# Antibody substitutions against a DsbD N-terminal domain protein

The target is a thiol:disulfide interchange protein DsbD N-terminal domain-containing protein from Polyangiaceae.

Target sequence: MNHAPSHWNRLSPLALAALTLAAAAGCTPSEAATPPAAEAESAAAPAKGPKVDTETYVMEMKPTKKYKAGQEDTVEVTLIPKAPYHINDKYPIKFKPTDPAPDGIKYTKAVLKKEDGAVDDKKAVFKVPFVAAKAGQAKVSGVLYMSVCSDANCIMDKQELEANVDVE

Starting antibody Fv, with heavy (HC) and light (LC) chains each numbered sequentially: VH: EVQLVESGAEVKKPGSSVKVSCKASGGTFSPGDISWVRQAPGQGLEWMGRIDLYNGKTRYAQKFQGRVTITADESTSTAYMELSSLRSEDTAVYYCARGPSGDWFYSLAYWGQGTTVTVSS VL: QSALTQPASVSGSLGQSVTISCTGTSSNIGGGFSVSWYQQHPGKAPNLMIYDDTRASGVSNRFSGSKSGNTASLTISGLQAEDEADYYCSSLDIETDTVFGGGTKLTVL

Predicted starting complex, target first:
Amino acid sequence: MNHAPSHWNRLSPLALAALTLAAAAGCTPSEAATPPAAEAESAAAPAKGPKVDTETYVMEMKPTKKYKAGQEDTVEVTLIPKAPYHINDKYPIKFKPTDPAPDGIKYTKAVLKKEDGAVDDKKAVFKVPFVAAKAGQAKVSGVLYMSVCSDANCIMDKQELEANVDVE
Amino acid sequence: EVQLVESGAEVKKPGSSVKVSCKASGGTFSPGDISWVRQAPGQGLEWMGRIDLYNGKTRYAQKFQGRVTITADESTSTAYMELSSLRSEDTAVYYCARGPSGDWFYSLAYWGQGTTVTVSS
Amino acid sequence: QSALTQPASVSGSLGQSVTISCTGTSSNIGGGFSVSWYQQHPGKAPNLMIYDDTRASGVSNRFSGSKSGNTASLTISGLQAEDEADYYCSSLDIETDTVFGGGTKLTVL
Repeated sequence: MNHAPSHWNRLSPLALAALTLAAAAGCTPSEAATPPAAEAESAAAPAKGPKVDTETYVMEMKPTKKYKAGQEDTVEVTLIPKAPYHINDKYPIKFKPTDPAPDGIKYTKAVLKKEDGAVDDKKAVFKVPFVAAKAGQAKVSGVLYMSVCSDANCIMDKQELEANVDVE
Repeated sequence: EVQLVESGAEVKKPGSSVKVSCKASGGTFSPGDISWVRQAPGQGLEWMGRIDLYNGKTRYAQKFQGRVTITADESTSTAYMELSSLRSEDTAVYYCARGPSGDWFYSLAYWGQGTTVTVSS
Repeated sequence: QSALTQPASVSGSLGQSVTISCTGTSSNIGGGFSVSWYQQHPGKAPNLMIYDDTRASGVSNRFSGSKSGNTASLTISGLQAEDEADYYCSSLDIETDTVFGGGTKLTVL
């Protein structure tokens, strides 16, 4: 509540005259000093890649090694809130590997929940198990569902992450 | 005590728009969310969308995407819901609602009195 | 066609207990999202009664909530005449945000 209108107070000596006019016209200054216009969230599709960097958090999928074909191993998915945000402990954070998996990749957990990761208020880490069938380059992907909060608000998001893994 | 007071009843023709207001008092307007929920006669509650009052971003139920616009005016502590291209099935009571301070949008502790919108030819 | 399934009606006699079920999917209740319960008397706005197992301020301890798997339950013990109302469950859904159940009419006999 407290903060959107203070930015406009530095507008010029006209603001002093406008203050007198605002007293007379009082019901409309809100349109001039409004917080950002409400925006439909579904209009902005998330970028597909290994890293998503927003105003309130960073999330990333990282391969940890060169993998061996046929051997179960993990990629790492991390979520780090940006101050003053923290991970929302009331939100059931989860990572869902892509289903159906692409040819040559098998995910051995259909979903990773909070219990499957290392999650606290400053960081979440999921080690996502998979098997790559053949040597070469392959893609691993999935969606992280999460929420971060500050005293000001909570953000609930889902973001697709995709990383290339090298398989030997 | 947080109170939400909505605008008066409306009678509208098909194809027109309606804009319902929801004035909040008795608490801090931002932060937090305001949600809009409707109820057709004899039917259940239906979530329409919400606005994050801190950053102004909205989320809408898919059914209403493209027809609903939720806005807010912090200087008057008022949220608005506008529904366009009205049809007879939009006849309903429209509620604004919000959660307790610090508890976001999934626990709707405070409700407006409801605004009856009647759409008839 | 509600995202959460409730029985259309339940009934119980004064002083007895009733339980109202609310069944969702792995994308909402089964995924671990909290469940809210609302009471609505005819002509009135809904009133928040329970958030998961926590009662809203001023709500009698005769009301309790629980959940297991995809299903949440509202239990009302010691039924009183004023408990006769419509009851709605609600949850977040990871794809569609807030969803409501279809509602349950409770009749006190």

Every structure and binding outcome here is a computed prediction, not a measurement.

## Methionine in place of LC Glu95

Methionine here would impair recognition of the target. True?

True, predicted recognition is greatly impaired. LC Glu95 forms a salt bridge with target Lys158 and a hydrogen bond with target Tyr145. Uncharged methionine cannot keep the bridge, which may explain why no reliable binding position emerges.

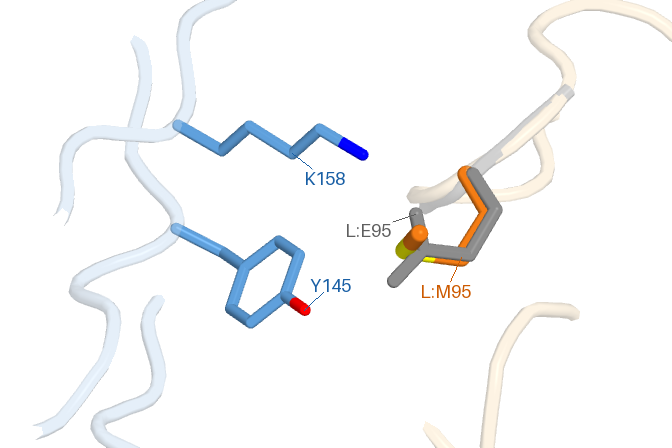
Methionine (orange) in place of LC Glu95 (gray), overlaid on the earlier pose with target Tyr145 and Lys158 (blue). Here and below, any dashes link polar atoms that lie close in one sampled model; the text counts only contacts that most of the models share.

## Aspartate in place of HC Phe29, glutamine in place of HC Arg59, alanine in place of LC Ile94

How does this variant bind compared with the best design so far, still the starting one?

It is predicted to bind far more weakly, with its placement uncertain. Originally, HC Arg59 hydrogen-bonds to the backbone of target Met156, LC Ile94 rests against target Lys94 and Tyr145, and HC Phe29 makes no lasting contact. Shortening two contacting side chains could be costly, but no single substitution can be blamed.

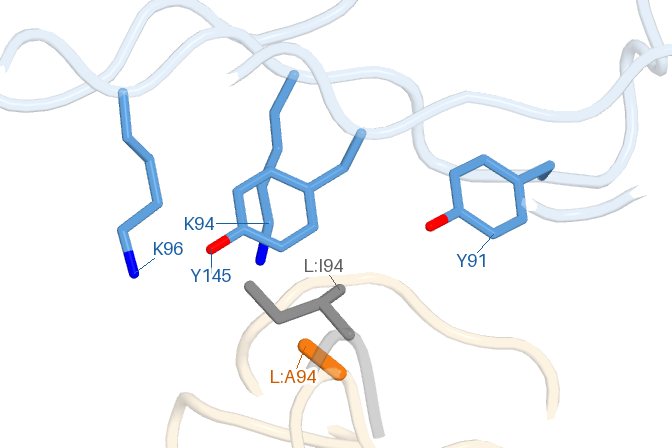
Alanine in place of LC Ile94, with target Tyr91, Lys94, Lys96 and Tyr145.

## Glutamate in place of HC Tyr54

True or false: with this glutamate, the antibody no longer binds as well as the best design so far.

True, modelled binding is much poorer. HC Tyr54 lies against target Ala152 and Asn153, whereas the variant has no dependable fit. Neither target residue offers a positive charge, so the patch probably suits a broad ring better than a carboxylate.

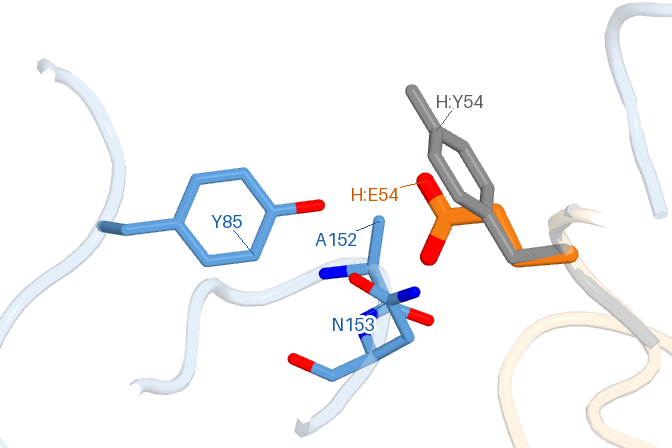
Glutamate in place of HC Tyr54, overlaid on the earlier pose with target Tyr85, Ala152 and Asn153.

## Threonine in place of LC Ile94

Could you help check whether the threonine version is a better binder than the best design so far?

It is predicted to be a poorer one, and its docking is uncertain. Threonine is branched like isoleucine but smaller and more polar, so it likely covers target Tyr145 and the hydrocarbon stem of target Lys94 less well.

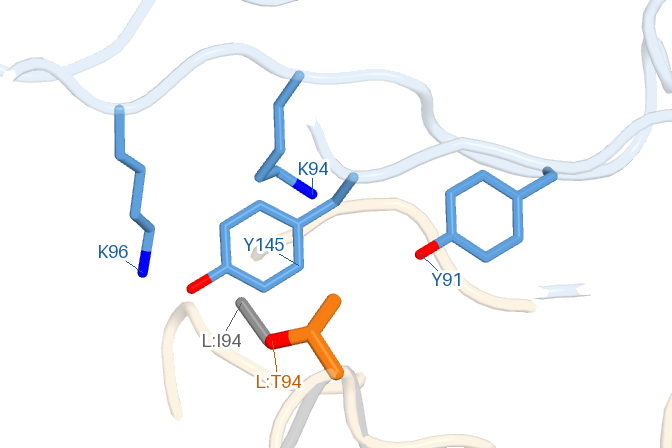
Threonine in place of LC Ile94, overlaid on the earlier pose with target Lys94 and Tyr145.

## Lysine in place of HC Pro31

How would you rate this lysine's effect on binding?

Strongly beneficial, by prediction, and it is carried forward. Both residues touch target Ala152 from the first HC binding loop, but the antibody shifts and HC Arg59 gains packing against target Met156. Lysine forms no salt bridge, so the benefit may come from releasing proline's backbone constraint.

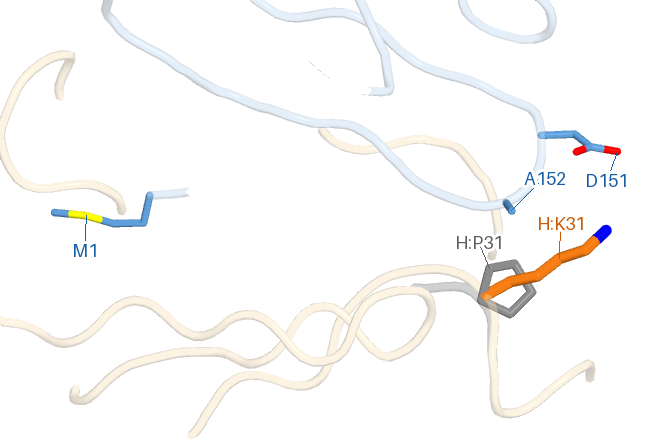
Lysine in place of HC Pro31, with target Asp151 and Ala152.

## Lysine in place of HC Ser107

Adding this lysine to the new best design would impair recognition. True?

True, computed recognition falls sharply. HC Ser107, in the third HC loop, has no stable contact with the target, so lost contacts do not explain why the variant cannot be placed reliably. A long, positive side chain might disturb the loop or repel target Lys90.

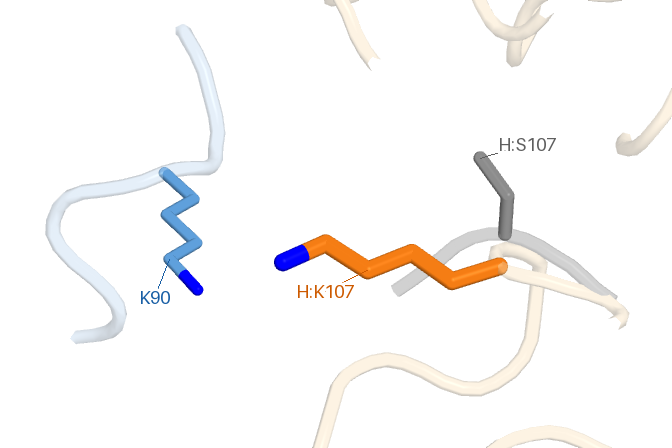
Lysine in place of HC Ser107, overlaid on the earlier pose with target Lys90.

## Glycine in place of HC Tyr54

How does the glycine variant bind compared with the best design so far?

Far more weakly, the predictions say, with no convincing bound arrangement. Glycine removes the ring that meets target Ala152 and Asn153 and may loosen the second HC loop. Together with the glutamate round, this suggests that the tyrosine side chain itself matters.

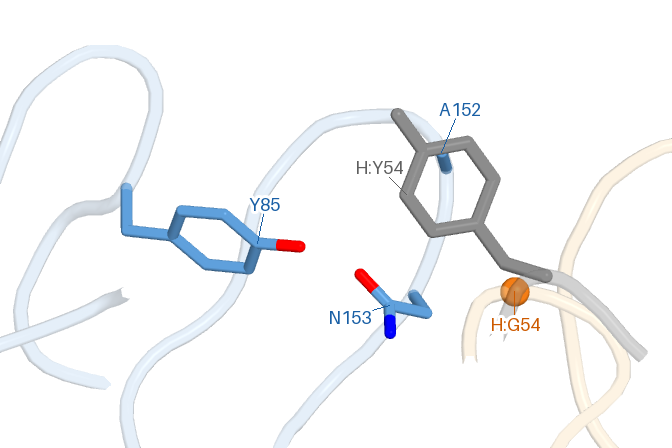
Glycine in place of HC Tyr54, overlaid on the earlier pose with target Tyr85, Ala152 and Asn153.

## Lysines in place of HC Gly32 and HC Arg59, asparagine in place of LC Gly31

True or false: with these substitutions, the antibody falls short of the best design so far.

True, it is expected to bind far less well, and its position is unresolved. Beforehand, the backbone of HC Gly32 hydrogen-bonds to that of target Ala152, the backbone of LC Gly31 bonds to target Lys94, and HC Arg59 leans on target Met156. A new side chain could obstruct a close backbone approach, but this round cannot separate the three effects.

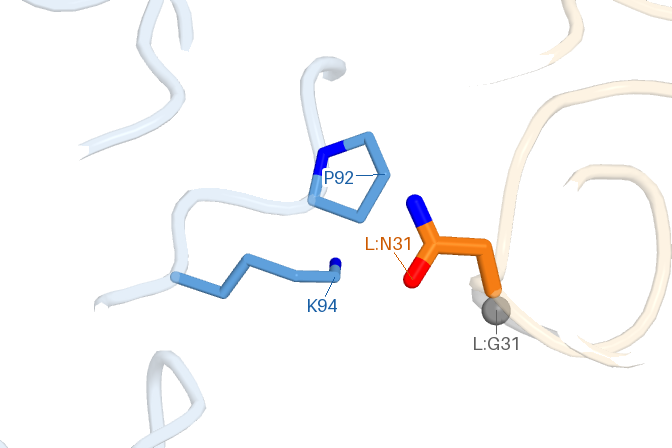
Asparagine in place of LC Gly31, with target Pro92 and Lys94.

## Asparagine in place of HC Ser30, proline in place of HC Ser101, isoleucine in place of LC Leu92

Is this version a better binder than the best design so far?

Yes, it is predicted to be better, and all three substitutions are kept. The antibody repositions, and LC Ile92 packs against target Met156, which leucine only grazed. HC Asn30 loses serine's faint touch on target Ala152, while HC position 101 has no regular contact before or after. A snugger hydrophobic fit or a proline-stiffened loop could help, but neither is tested alone.

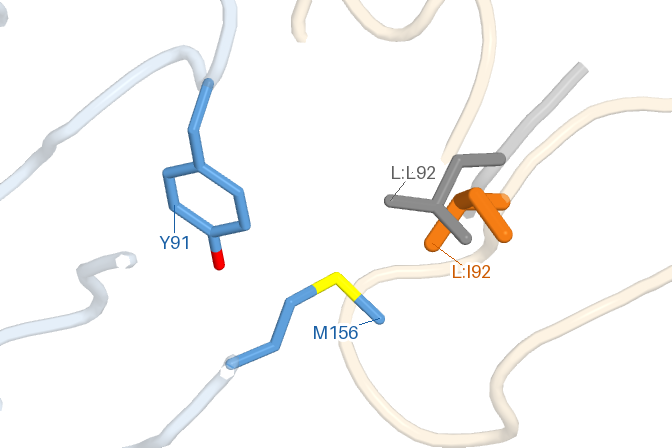
Isoleucine in place of LC Leu92, with target Tyr91 and Met156.

## Tryptophan in place of LC Gly31

How does this tryptophan rate as a change to the best design so far?

Beneficial to predicted binding, and it is carried forward. Tryptophan keeps glycine's backbone hydrogen bond to target Lys94, adds a bond to the backbone of target Pro92, and spreads over target Pro92, Lys94, Lys96 and Tyr145. As the antibody shifts, LC Ile94 loses its packing with target Lys94, and LC Glu95 its bond to target Tyr145. The large ring's fit against target rings and lysine stems apparently outweighs those losses.

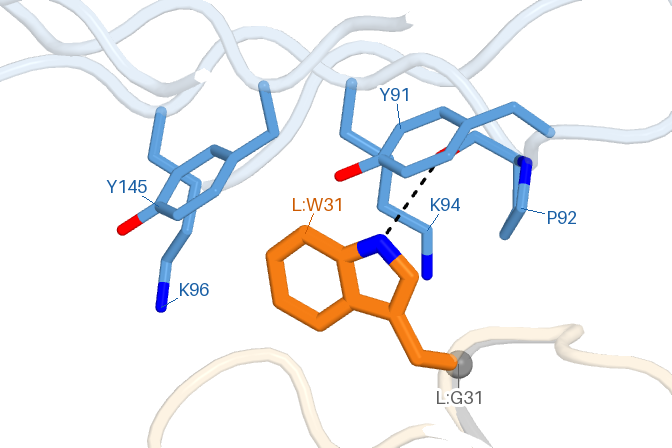
Tryptophan in place of LC Gly31, with target Pro92, Lys94, Lys96 and Tyr145.

## Arginine in place of HC Lys31

Arginine here would impair recognition of the target. True?

Not true; predicted recognition stays about level with the best design so far, and lysine is retained. In a shifted pose, arginine preserves the contact with target Ala152 and adds a hydrogen bond to the backbone of target Asp151. That bond may do little more than replace one to water.

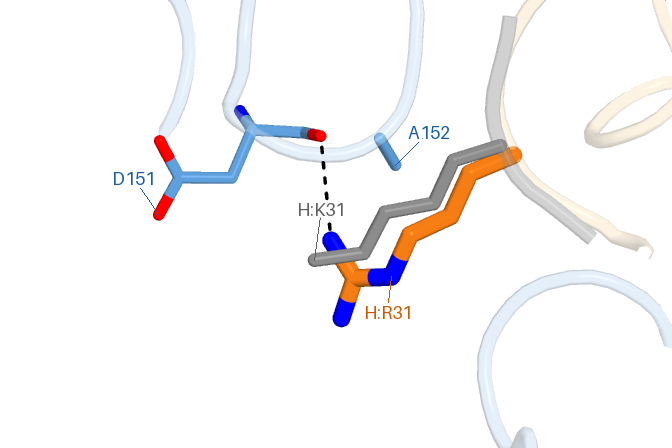
Arginine in place of HC Lys31, with target Asp151 and Ala152 and the earlier antibody overlaid on the new pose.

## Tryptophan in place of HC Tyr106

How does this variant bind compared with the best design so far?

About equally well, as modelled, so tyrosine stays. HC Tyr106 hydrogen-bonds to the backbones of target Lys90 and Tyr91 and lies along that lysine. Tryptophan instead rests on target Tyr91, while a shift brings HC Trp104 against target Lys90. New packing seems to offset the lost bonds.

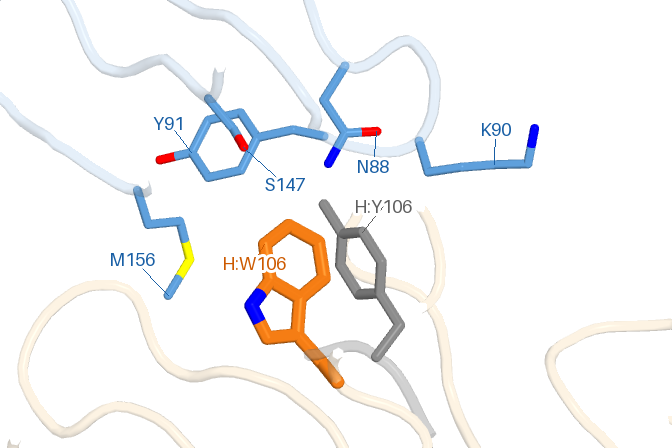
Tryptophan in place of HC Tyr106, with target Lys90 and Tyr91 and the earlier antibody overlaid on the new pose.

## Valine in place of HC Lys31, arginine in place of HC Trp104, valine in place of LC Ile92

True or false: with these substitutions, the antibody no longer matches the best design so far.

False; it is predicted to bind about as well, though none is kept. The pose changes, but the valines preserve their predecessors' contacts with target Ala152 and Met156. HC Arg104 trades tryptophan's contact with target Asn153 for a salt bridge to target Asp89, a backbone hydrogen bond to target Asn88, and packing against target Asn88, Lys90 and Cys149. Gains and losses among the three may cancel.

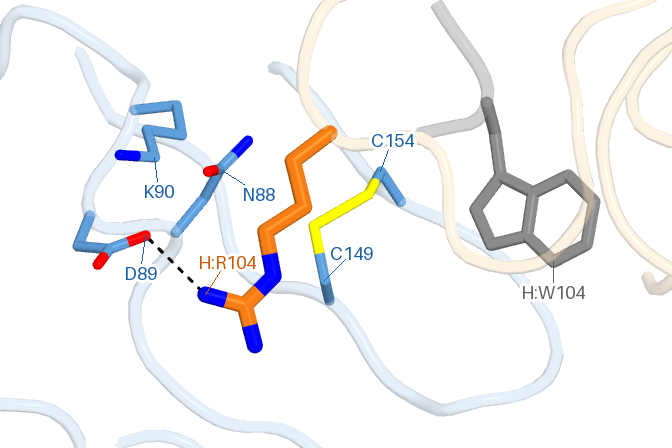
Arginine in place of HC Trp104, with target Asn88, Asp89, Lys90 and Cys149 and the earlier antibody overlaid on the new pose.

## Histidine in place of HC Lys31, phenylalanine in place of LC Trp31, tryptophan in place of LC Glu95

Would you judge this version a better binder than the best design so far?

No, it is predicted to be far poorer, with no trustworthy pose, and is set aside. HC Lys31 had touched target Ala152, and histidine's effect there is unclear. Phenylalanine lacks the ring NH with which tryptophan can bond to target Pro92, and tryptophan cannot replace glutamate's salt bridge to target Lys158. The latter echoes the methionine round, although any of the three could contribute.

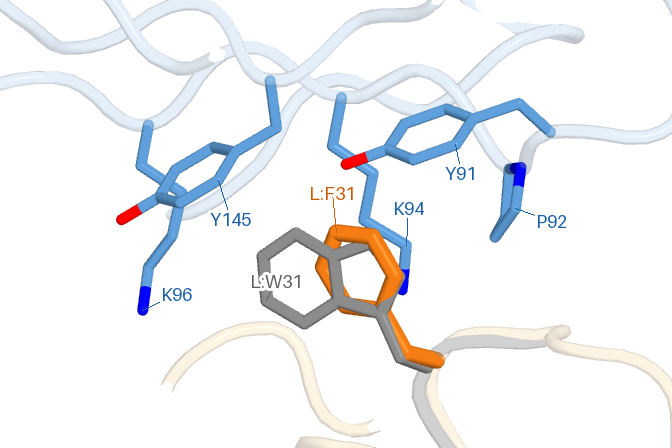
Phenylalanine in place of LC Trp31, overlaid on the earlier pose with target Pro92, Lys94, Lys96 and Tyr145.

## What this target wants from a binder

The best design overall: VH: EVQLVESGAEVKKPGSSVKVSCKASGGTFNKGDISWVRQAPGQGLEWMGRIDLYNGKTRYAQKFQGRVTITADESTSTAYMELSSLRSEDTAVYYCARGPPGDWFYSLAYWGQGTTVTVSS VL: QSALTQPASVSGSLGQSVTISCTGTSSNIGWGFSVSWYQQHPGKAPNLMIYDDTRASGVSNRFSGSKSGNTASLTISGLQAEDEADYYCSSIDIETDTVFGGGTKLTVL

It carries HC Asn30, Lys31 and Pro101 with LC Trp31 and Ile92. It is predicted to bind far better than the start, through a confidently modelled interface.

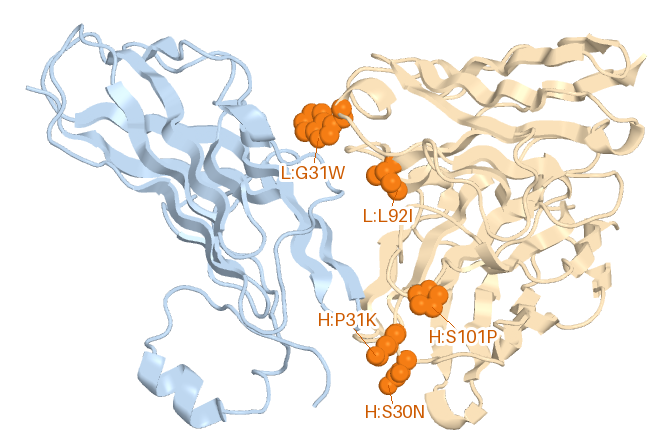
The final complex, with the target pale blue, the antibody pale orange and the substituted side chains as orange spheres.

The predictions favor aromatic side chains on two target patches. Around target residues 90 to 96, LC Trp31 and HC Tyr106 combine packing with hydrogen bonds to the backbone, and LC Phe33 adds another ring. Along target residues 152 to 156 lie HC Tyr54, Trp104 and Phe105, supported by hydrophobic LC Ile92 and hydrogen bonds from HC Gly32 and Asp52. The predictions also favor acidic LC Glu95 opposite target Lys158.

HC position 31 appears tolerant once proline is gone, accepting lysine, arginine or, in combination, valine. Tryptophan at HC 106 is also tolerated, as is arginine at HC 104 in combination, but extra contacts do not guarantee a gain.

The predictions argue against removing the HC Tyr54 ring or the LC Glu95 charge, making LC Ile94 smaller and more polar, or putting lysine at HC 107.